# Reading an Interface Residue by Residue: A Small Helical Binder on a TetR-like Regulator

The target is a TetR-like transcription regulator from Paracholeplasma, a member of a family best known for DNA-binding proteins that control genes. The binder is a 93-residue minibinder.

Target sequence: MIQTKDKIIEVVVNHIKDGSNLSELSLNQIAKEANIGKSTVYEYFKSKDEMISNTYLYLLQTYEGILLTDLIEGDFNEQMRFQLSLILKVMRDAKQLMDAIMNQSIKEVPFLSRVHEERIKVIQSNMTDRFNRIFEKGILDNQILVPRKEHKYVVQALISGLILQQANNDMKMNDEEALEFTLEQLKKILN

Starting design: SDEEKEAIKSFLEFILSFAESYGLLSKSDVKEIYPELKKYLDDVDDEDDPFDAYFKAVKLAVKLIKDGNGNPSKVVAFAFFLYFFGAFFFWLE

Folding the sequences together gives this model.
Amino acid sequence: MIQTKDKIIEVVVNHIKDGSNLSELSLNQIAKEANIGKSTVYEYFKSKDEMISNTYLYLLQTYEGILLTDLIEGDFNEQMRFQLSLILKVMRDAKQLMDAIMNQSIKEVPFLSRVHEERIKVIQSNMTDRFNRIFEKGILDNQILVPRKEHKYVVQALISGLILQQANNDMKMNDEEALEFTLEQLKKILN
Amino acid sequence: SDEEKEAIKSFLEFILSFAESYGLLSKSDVKEIYPELKKYLDDVDDEDDPFDAYFKAVKLAVKLIKDGNGNPSKVVAFAFFLYFFGAFFFWLE
Repeated sequence: MIQTKDKIIEVVVNHIKDGSNLSELSLNQIAKEANIGKSTVYEYFKSKDEMISNTYLYLLQTYEGILLTDLIEGDFNEQMRFQLSLILKVMRDAKQLMDAIMNQSIKEVPFLSRVHEERIKVIQSNMTDRFNRIFEKGILDNQILVPRKEHKYVVQALISGLILQQANNDMKMNDEEALEFTLEQLKKILN
Repeated sequence: SDEEKEAIKSFLEFILSFAESYGLLSKSDVKEIYPELKKYLDDVDDEDDPFDAYFKAVKLAVKLIKDGNGNPSKVVAFAFFLYFFGAFFFWLE
């Protein structure tokens, strides 16, 4: 069940994505669109700035939830391909969001705060644990060698670089081809 | 540690190149920003949390663009891009 706070935030997310001017968006309009009493919105958020700040925090949590989707059953190849597909999905949504932000008249950065930084540290830890779990399976399955210390730079650059280029349509491949190519290069590095 | 500093430097160089190709930065922006970030990271205390060092580098990059007459909406998109990369792609073990 989606909590009432999240319903309010989802209205704000939709306005960000459709390019609406957030400075002109009223709490009354948001309450109406969420089908929630005006006083209830004020109980969750003291100001529009607080609501927008929480909206960006919600987006980070939503992307984390997608990236930590339960792994499918399978070997290293199947699990890593699945994980790479989640990364591509998130990168495309994030790119659309960045494009929408660039088209708005926003004067301040609403998400450079300690609360967001602390959430990001937790997300990074969870992503590290997710990749370590997949790599451990690859080692047990004899599909990769135990990675050396310097491999983390190359793995990080490879995954982010290729998935970013695919999300921007720069690689001239379909998604399945790009994910398979990325996996092939990863295995060459780790073998 | 020095390894963590080099990882952060390599990662920042990489993502600034992508920010340029996404239209978030110009080539001259990248050339102005990266040397300052590299200098900052060389001076960071080895005992600092590498993520704290990364966030300070992000804030420095945002400041340099704002001072260089950056478009405000572009600055916000650039900051989100760096935050997003920090959250989801900067995997230190």

Structures and binding outcomes alike are computed here, by a model judging the interface; nothing has been measured.

The starting design lays two long helices on the target. Along helix 1, the binder's F11, F14, F18 and Y22 follow a target surface that includes Q156, S160, G161 and L164, while the binder's E3 forms a salt bridge with the target's K149. Helix 4 supplies a second greasy face: the binder's F80, F84, F85, F88 and F89 meet target residues such as L60, Y63, M91 and M98. Helix 3 adds charge, with the binder's D52 and K59 pairing with the target's K121 and E117. At the C-terminal end, the binder's W91 lies against the target's M127, F131 and Q156.

Each mutant below is compared with the template, meaning the best design so far. A mutant becomes the new template only if the model prefers it.

## 1. Positions 3 and 73

What happens with E to F at position 3, near the start of helix 1, and S to F at position 73, at the start of helix 4?

Result: this mutant is much less likely to bind, by the model, and the template stays as it is. E3 had a salt bridge with the target's K149, and the side chain of S73 had a hydrogen bond to the backbone of the target's Q104. With both replaced by phenylalanine, the model cannot place the binder with any confidence. A likely reason is that a greasy ring can replace neither the charge nor the hydrogen bond, though the pair doesn't show which loss matters more.

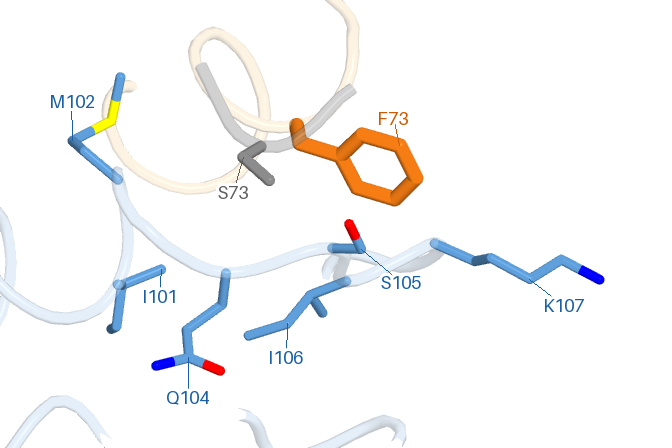
Close-up of S73F, with the old side chain gray, the new one orange and the target's residues, including M102 and Q104, blue. Only one of the repeated predictions is pictured each time, with dashes for its possible hydrogen bonds; the text follows the consensus of the predictions, so the two can differ.

## 2. Positions 91 and 92

In the C-terminal loop, how does the design respond to W to F at position 91 together with L to W at position 92?

Result: the pair is predicted to be advantageous, and both replacements carry forward into the template. F91 still lies against the target's F131 and Q156, giving up M127, and its backbone now hydrogen-bonds Q156. Next to it, L92 only grazed the target's Q124 and T128; W92 makes similarly light contact but also reaches K152 and Y153. Perhaps the larger aromatic surface at 92 helps, but the two replacements were not tried apart.

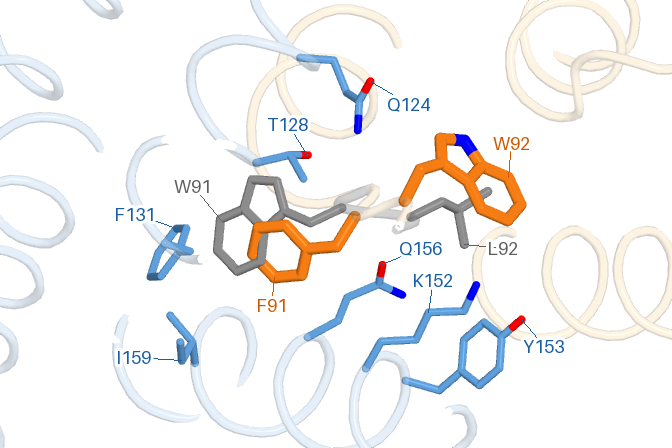
Close-up of W91F and L92W beside the target's F131, K152, Y153 and Q156.

## 3. Positions 55 and 63

Can helix 3 take a charge, with F to R at position 55 and K to Q at position 63?

Result: the mutant is less likely to bind, by the model, so neither replacement is kept. F55 lay against the target's E117, I120 and K121. R55 gains a salt bridge with E117, yet it gives up I120 and comes close to the target's R114, which carries the same positive charge. That repulsion may offset the new pairing. K63 only brushed the target's F111, and Q63 has no lasting contact, so position 55 is the likelier source of the trouble, without proof.

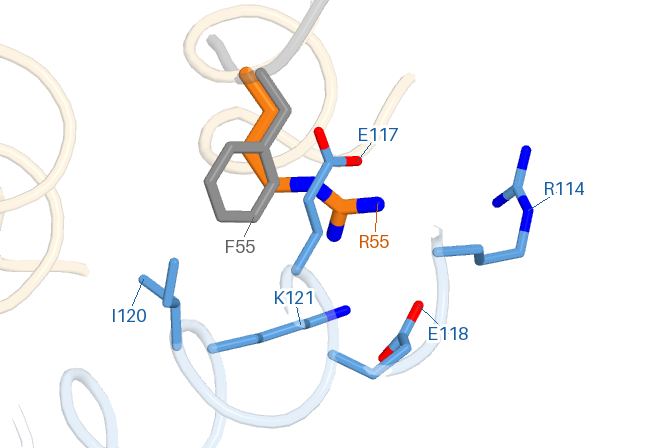
Close-up of F55R near the target's R114, E117 and I120.

## 4. Positions 51 and 89

What if two interface aromatics shrink at once, F to T at position 51 on helix 3 and F to T at position 89 on helix 4?

Result: the double replacement is predicted to be severely damaging, and the template is unchanged. F51 covered the target's K121 and Q124, while F89 sat against I87, M91 and S160. In the mutant the model finds no placement it trusts. Threonine is much smaller and partly polar, so the loss of greasy surface is a plausible cause, shared between the two positions in unknown proportion.

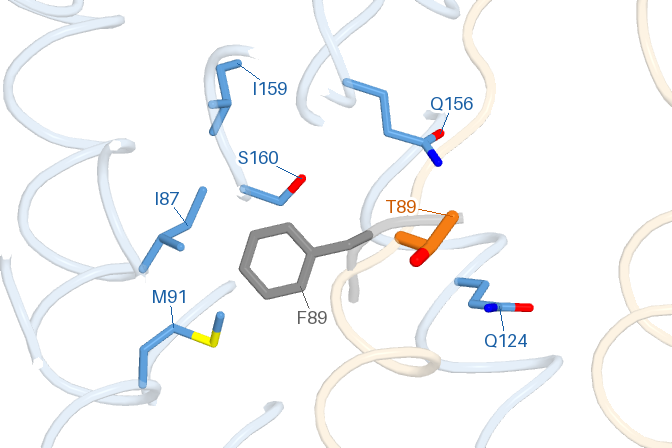
Close-up of F89T beside the target's I87, M91 and S160.

## 5. Positions 76 and 88

Helix 4 changes twice here: V to S at position 76 and F to V at position 88. Does the interface hold?

Result: by the model, this mutant is much more likely to bind, and both replacements enter the template. V76 lay against the target's Y56, I101, I106 and V109, and S76 touches that area only lightly. F88 reached L60, Y63, E64, L67, I123 and M127; V88 instead meets I87 and M91. Both side chains are smaller and neither gains much contact, so the contacts do not explain so large a gain. Nor can the credit be divided between them.

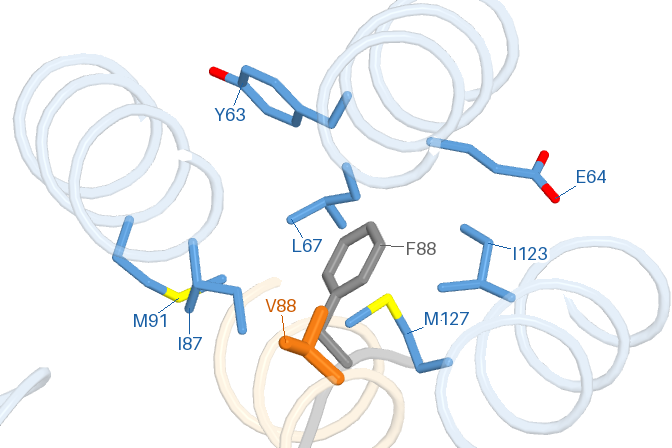
Close-up of F88V among the target's L60-side residues Y63, E64 and L67, with I87, M91 and I123.

## 6. Position 76

With serine now at position 76, is asparagine, S to N, an equally good polar choice?

Result: no; this single replacement is predicted to be strongly damaging, and S76 stays. Serine lightly touched several target residues, among them Y56, I101, I106 and V109. Asparagine keeps only slight contact with V109 and P110. Both residues are polar, so polarity alone is not what counts; the extra size of asparagine may be what fits poorly here.

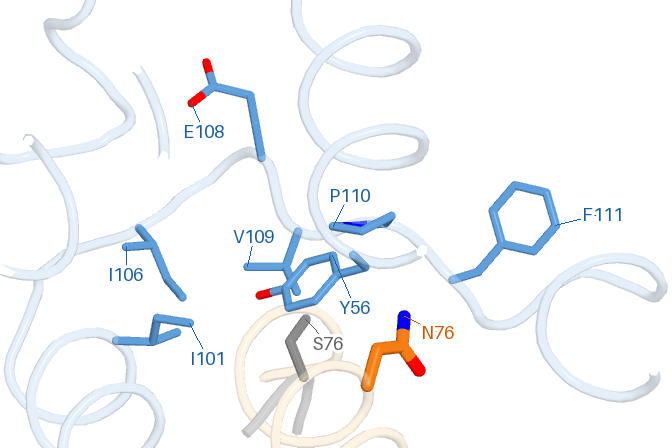
Close-up of S76N near the target's I101, I106, V109 and P110.

## 7. Positions 7 and 87

Would more greasy bulk help, with A to L at position 7 on helix 1 and A to I at position 87 on helix 4?

Result: the model expects much weaker binding, and the template stands. A7 rested on the target's Y153, but L7 has no steady contact. A87 rested on Q124, and I87 adds the target's I120 and I123. More greasy contact at 87 therefore does not bring a better prediction. Crowding by the larger side chains is one possible reason, and the pair leaves open which position is to blame.

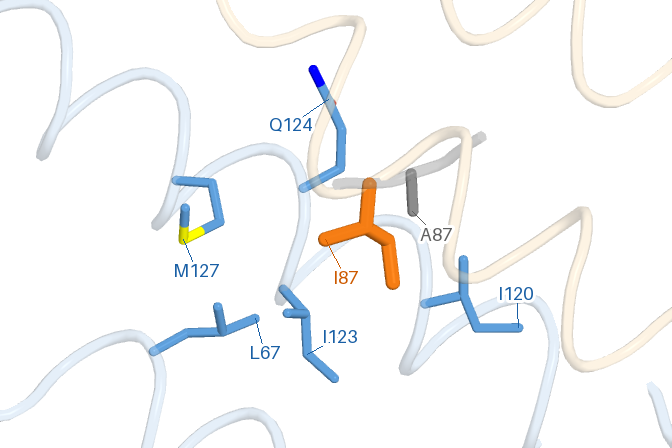
Close-up of A87I beside the target's I120, I123 and Q124.

## 8. Positions 87 and 90

The same A to I at position 87 now comes with F to L at position 90, in the C-terminal loop. How does this pair fare?

Result: it is much less likely to bind, by the model, and is not carried forward. I87 again gains the target's I120 and I123, this time losing Q124. At position 90 the contact is a hydrogen bond from the binder's backbone to the target's Q124, and it survives the replacement. That makes I87 the stronger suspect, with crowding again a possible reason, though this mutant alone cannot settle it.

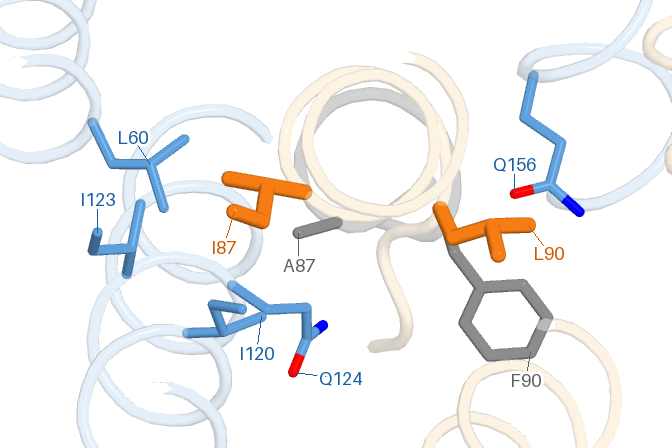
Close-up of A87I and F90L near the target's I120, I123 and Q124.

## 9. Positions 67 and 81

What follows from D to E at position 67, late in helix 3, and F to Y at position 81 on helix 4?

Result: the mutant is predicted to be damaging, to a plain rather than a large degree, and the template remains. Neither D67 nor E67 holds a steady contact with the target. F81 lay against the target's M98, while Y81 also touches M91, A94 and K95. Since position 67 is away from the interface, Y81 is the likelier cause; its hydroxyl may sit poorly among mostly greasy neighbors.

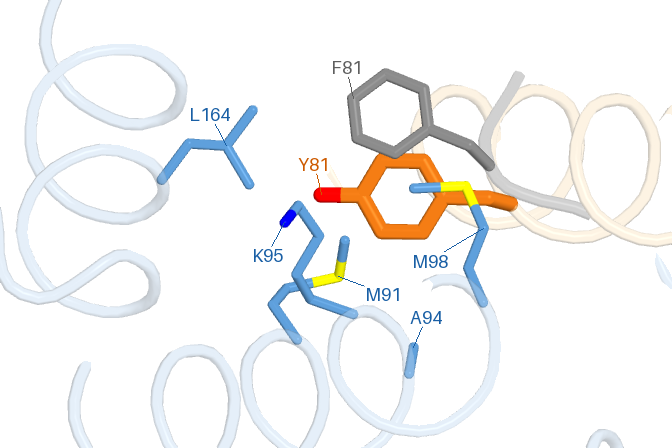
Close-up of F81Y beside the target's M91, A94, K95 and M98.

## 10. Positions 73 and 92

Can the design do with less at both ends of helix 4, with S to G at position 73 and W to F at position 92 in the loop just beyond?

Result: binding is predicted to be less likely, and neither replacement is kept. The side chain of S73 hydrogen-bonded the backbone of the target's Q104 and I106, which glycine, having no side chain, cannot do. W92 touched the target's K152 and Y153, and F92 retains only K152. Either loss could contribute.

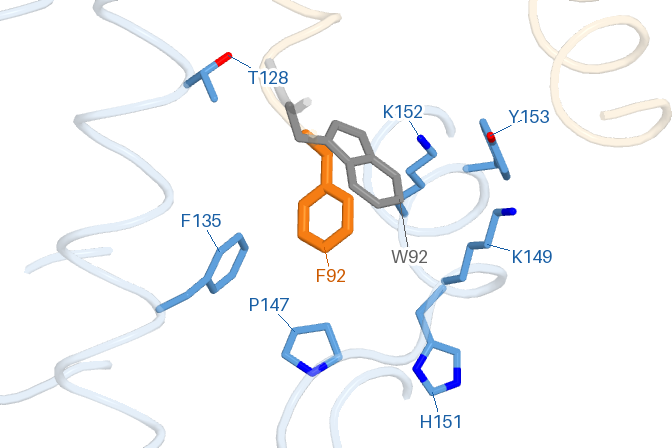
Close-up of W92F near the target's T128, K152 and Y153.

## 11. Position 90

Tried alone, what does F to L at position 90 do?

Result: it is predicted to be tolerated, leaving the design about as likely to bind as before; the template keeps F90. The backbone at position 90 hydrogen-bonds the target's Q124 with either residue, which probably explains the small effect. Several helix 1 contacts also change, including F11 losing the target's Q156, so shifts of that kind need not mean a worse prediction.

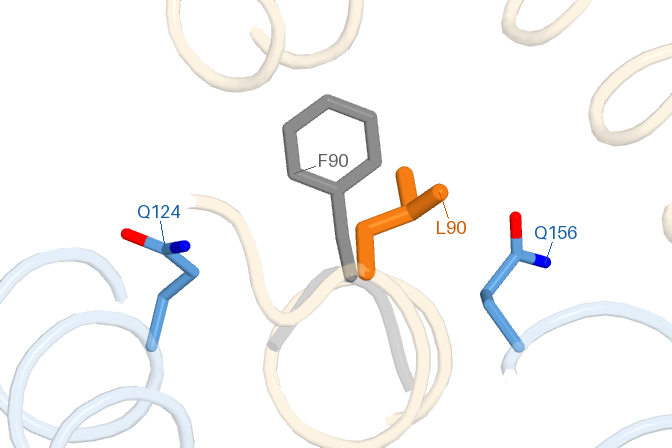
Close-up of F90L near the target's Q124 and Q156.

## 12. Positions 73 and 87

Two replacements already seen in other company now meet: S to G at position 73 and A to I at position 87. What does the model make of them?

Result: the pair is predicted to be severely damaging, and the template does not change. G73 loses the side-chain hydrogen bonds to the backbone of the target's Q104 and I106. I87 again spreads over more of the target, reaching I120, I123, Q124 and M127, and again this brings no benefit. The lost hydrogen bonds are a reasonable part of the explanation, but the two effects remain entangled.

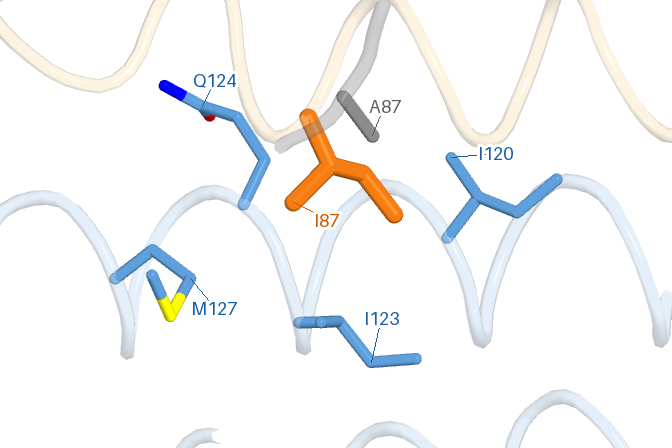
Close-up of A87I beside the target's I120, I123, Q124 and M127.

## 13. Position 83

On helix 4, does Y to T at position 83 cost the design its grip?

Result: the mutant is more likely to bind, by the model, and T83 joins the template. Y83 lay against the target's F111 and I120; T83 keeps only I120. Nearby, the binder's F55 picks up the target's L112. The large ring is evidently not needed for a good prediction, but the contacts do not say why the smaller residue does better.

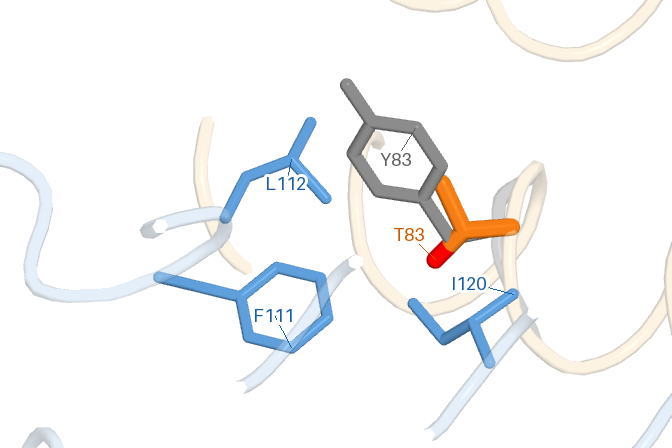
Close-up of Y83T near the target's F111, L112 and I120.

## 14. Positions 83 and 89

Now T to M at position 83 is paired with F to V at position 89. Can helix 4 accept both?

Result: binding is predicted to be far less likely, and the template holds. M83 touches the target's L112 as well as I120. F89 had been nestled among the target's I87, M91, I159, S160, I163 and L164, whereas V89 meets only M91 and S160. The whole binder also shifts, and E3 loses its salt bridge with the target's K149. Valine may be too small to fill the space left by the ring, though M83 could share the blame.

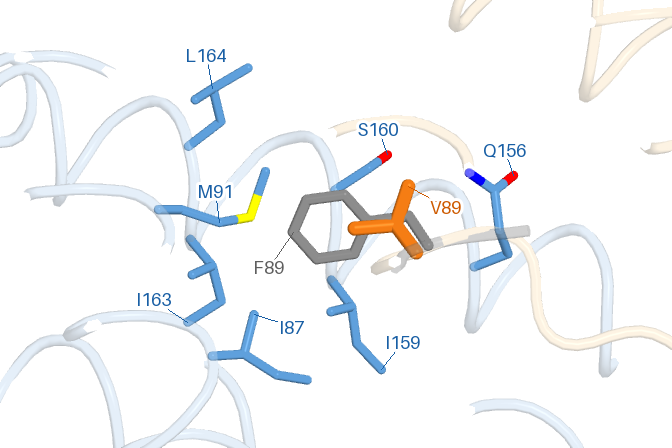
Close-up of F89V among the target's I87, M91, I159, S160 and I163.

## 15. Positions 73 and 90

How does S to G at position 73 behave alongside F to L at position 90?

Result: the model rates this mutant much less likely to bind, and S73 and F90 both stay. Glycine loses the side-chain hydrogen bond to the backbone of the target's Q104, and only grazes E108 and V109. L90 now loses its backbone hydrogen bond to Q124 too. Because F90L alone was tolerated in the earlier template, G73 is the main suspect, with some doubt because the template has since changed.

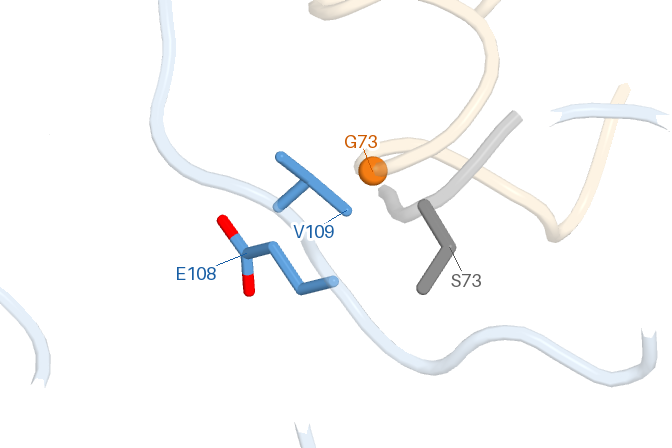
Close-up of S73G, with the old binder laid onto the new pose, near the target's E108 and V109.

## 16. Position 85

Is the full ring needed at position 85 on helix 4, or will F to V do?

Result: valine is predicted to be tolerated, with essentially no change, so the template keeps F85. The phenylalanine touched the target's M91, A94, M98 and L164, and valine retains M91 and L164. A smaller greasy side chain seems to be enough at this spot.

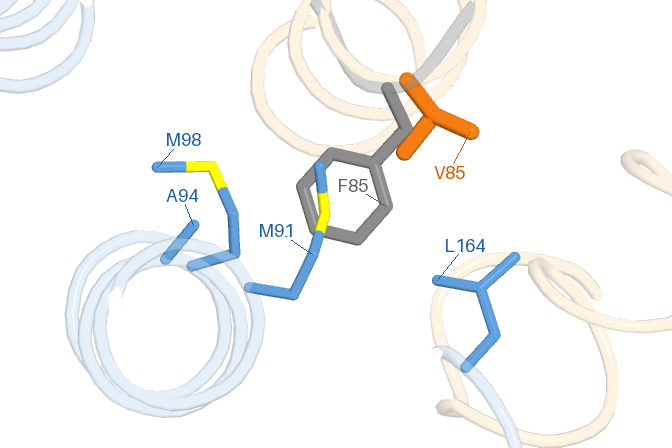
Close-up of F85V beside the target's M91, A94, M98 and L164.

## 17. Positions 22 and 91

What do more polar side chains do, with Y to H at position 22 on helix 1 and F to Q at position 91 in the C-terminal loop?

Result: the mutant is less likely to bind, by the model, and the template is kept. Y22 rested on the target's K95, M98 and N168, and its side chain hydrogen-bonded the backbone of L164. H22 loses M98 and that bond, gaining one to N168. F91 touched T128, F131, V155 and Q156; Q91 keeps only F131. Loss of aromatic, greasy surface is a fair inference, but the shares are unknown.

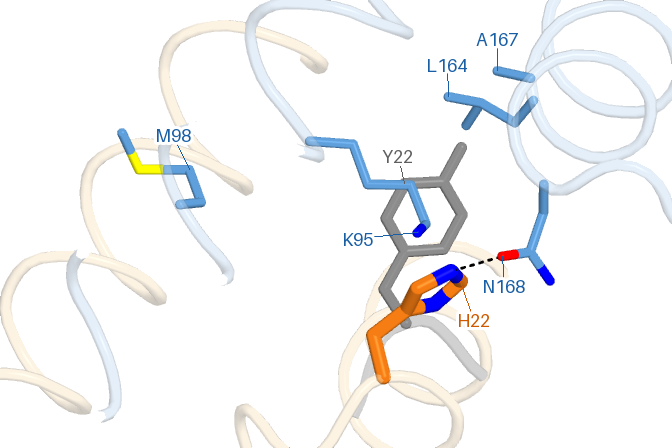
Close-up of Y22H near the target's K95, M98, L164 and N168.

## 18. Positions 73 and 84

Finally, S to G at position 73 is combined with F to I at position 84, in the middle of helix 4. Does the interface survive?

Result: the pair is predicted to be strongly damaging, and the template is unchanged. G73 again loses the hydrogen bond to the backbone of the target's Q104. F84 spanned the target's L60, Y63, L67, V90, M91 and I123, while I84 reaches only Y63 and M91. Isoleucine is greasy but smaller than the ring, so lost coverage may add to the lost hydrogen bond.

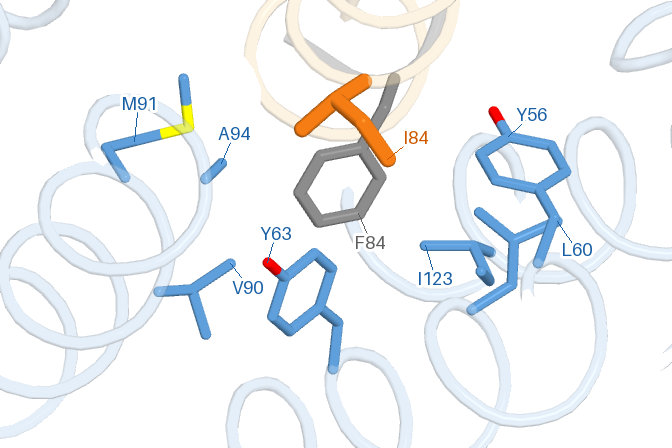
Close-up of F84I among the target's L60, Y63, V90, M91 and I123.

## The best design

The best design is the mutant from section 13, which carries W91F, L92W, V76S, F88V and Y83T. It is predicted to be far more likely to bind than the starting design.

Final design: SDEEKEAIKSFLEFILSFAESYGLLSKSDVKEIYPELKKYLDDVDDEDDPFDAYFKAVKLAVKLIKDGNGNPSKVSAFAFFLTFFGAVFFFWE

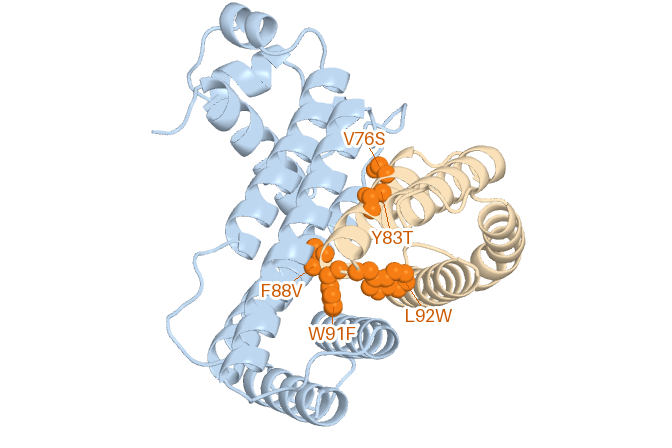
The whole final complex, with the target pale blue, the binder pale orange and the side chains that differ from the start shown as orange spheres.

## What this target wants from a binder

The predictions favor a broad greasy face on helix 4, fitted by size rather than simply made larger. Positions 84 and 89 appear to want phenylalanine, since smaller side chains there came with large predicted losses, always alongside another replacement. Position 85 is more forgiving and accepts valine. At 88, valine belongs to the best design, and at 83 threonine is preferred to tyrosine.

Small residues suit other parts of the helix. Serine is favored over asparagine at 76. Alanine looks best at 87, where isoleucine accompanied a large loss in every pairing, despite gaining contacts. Position 73 seems to want serine, whose side chain can hydrogen-bond the target's backbone at Q104; glycine did poorly in each combination, and phenylalanine did too.

Around the edges, the predictions favor aromatic residues at 22, 91 and 92, facing the target's K95 and N168 at one end and F131, Y153 and Q156 at the other. Position 55 is better greasy than positively charged, given the target's R114 nearby. The acidic E3 matches the target's K149 and is worth keeping, though it was only replaced together with S73.

What to avoid, then, is extra bulk in tight spots, polar groups in greasy ones, and the assumption that more contacts mean better binding. Several of these lessons rest on paired replacements, so single replacements at 73, 84, 87 and 89 would be the most informative next tests.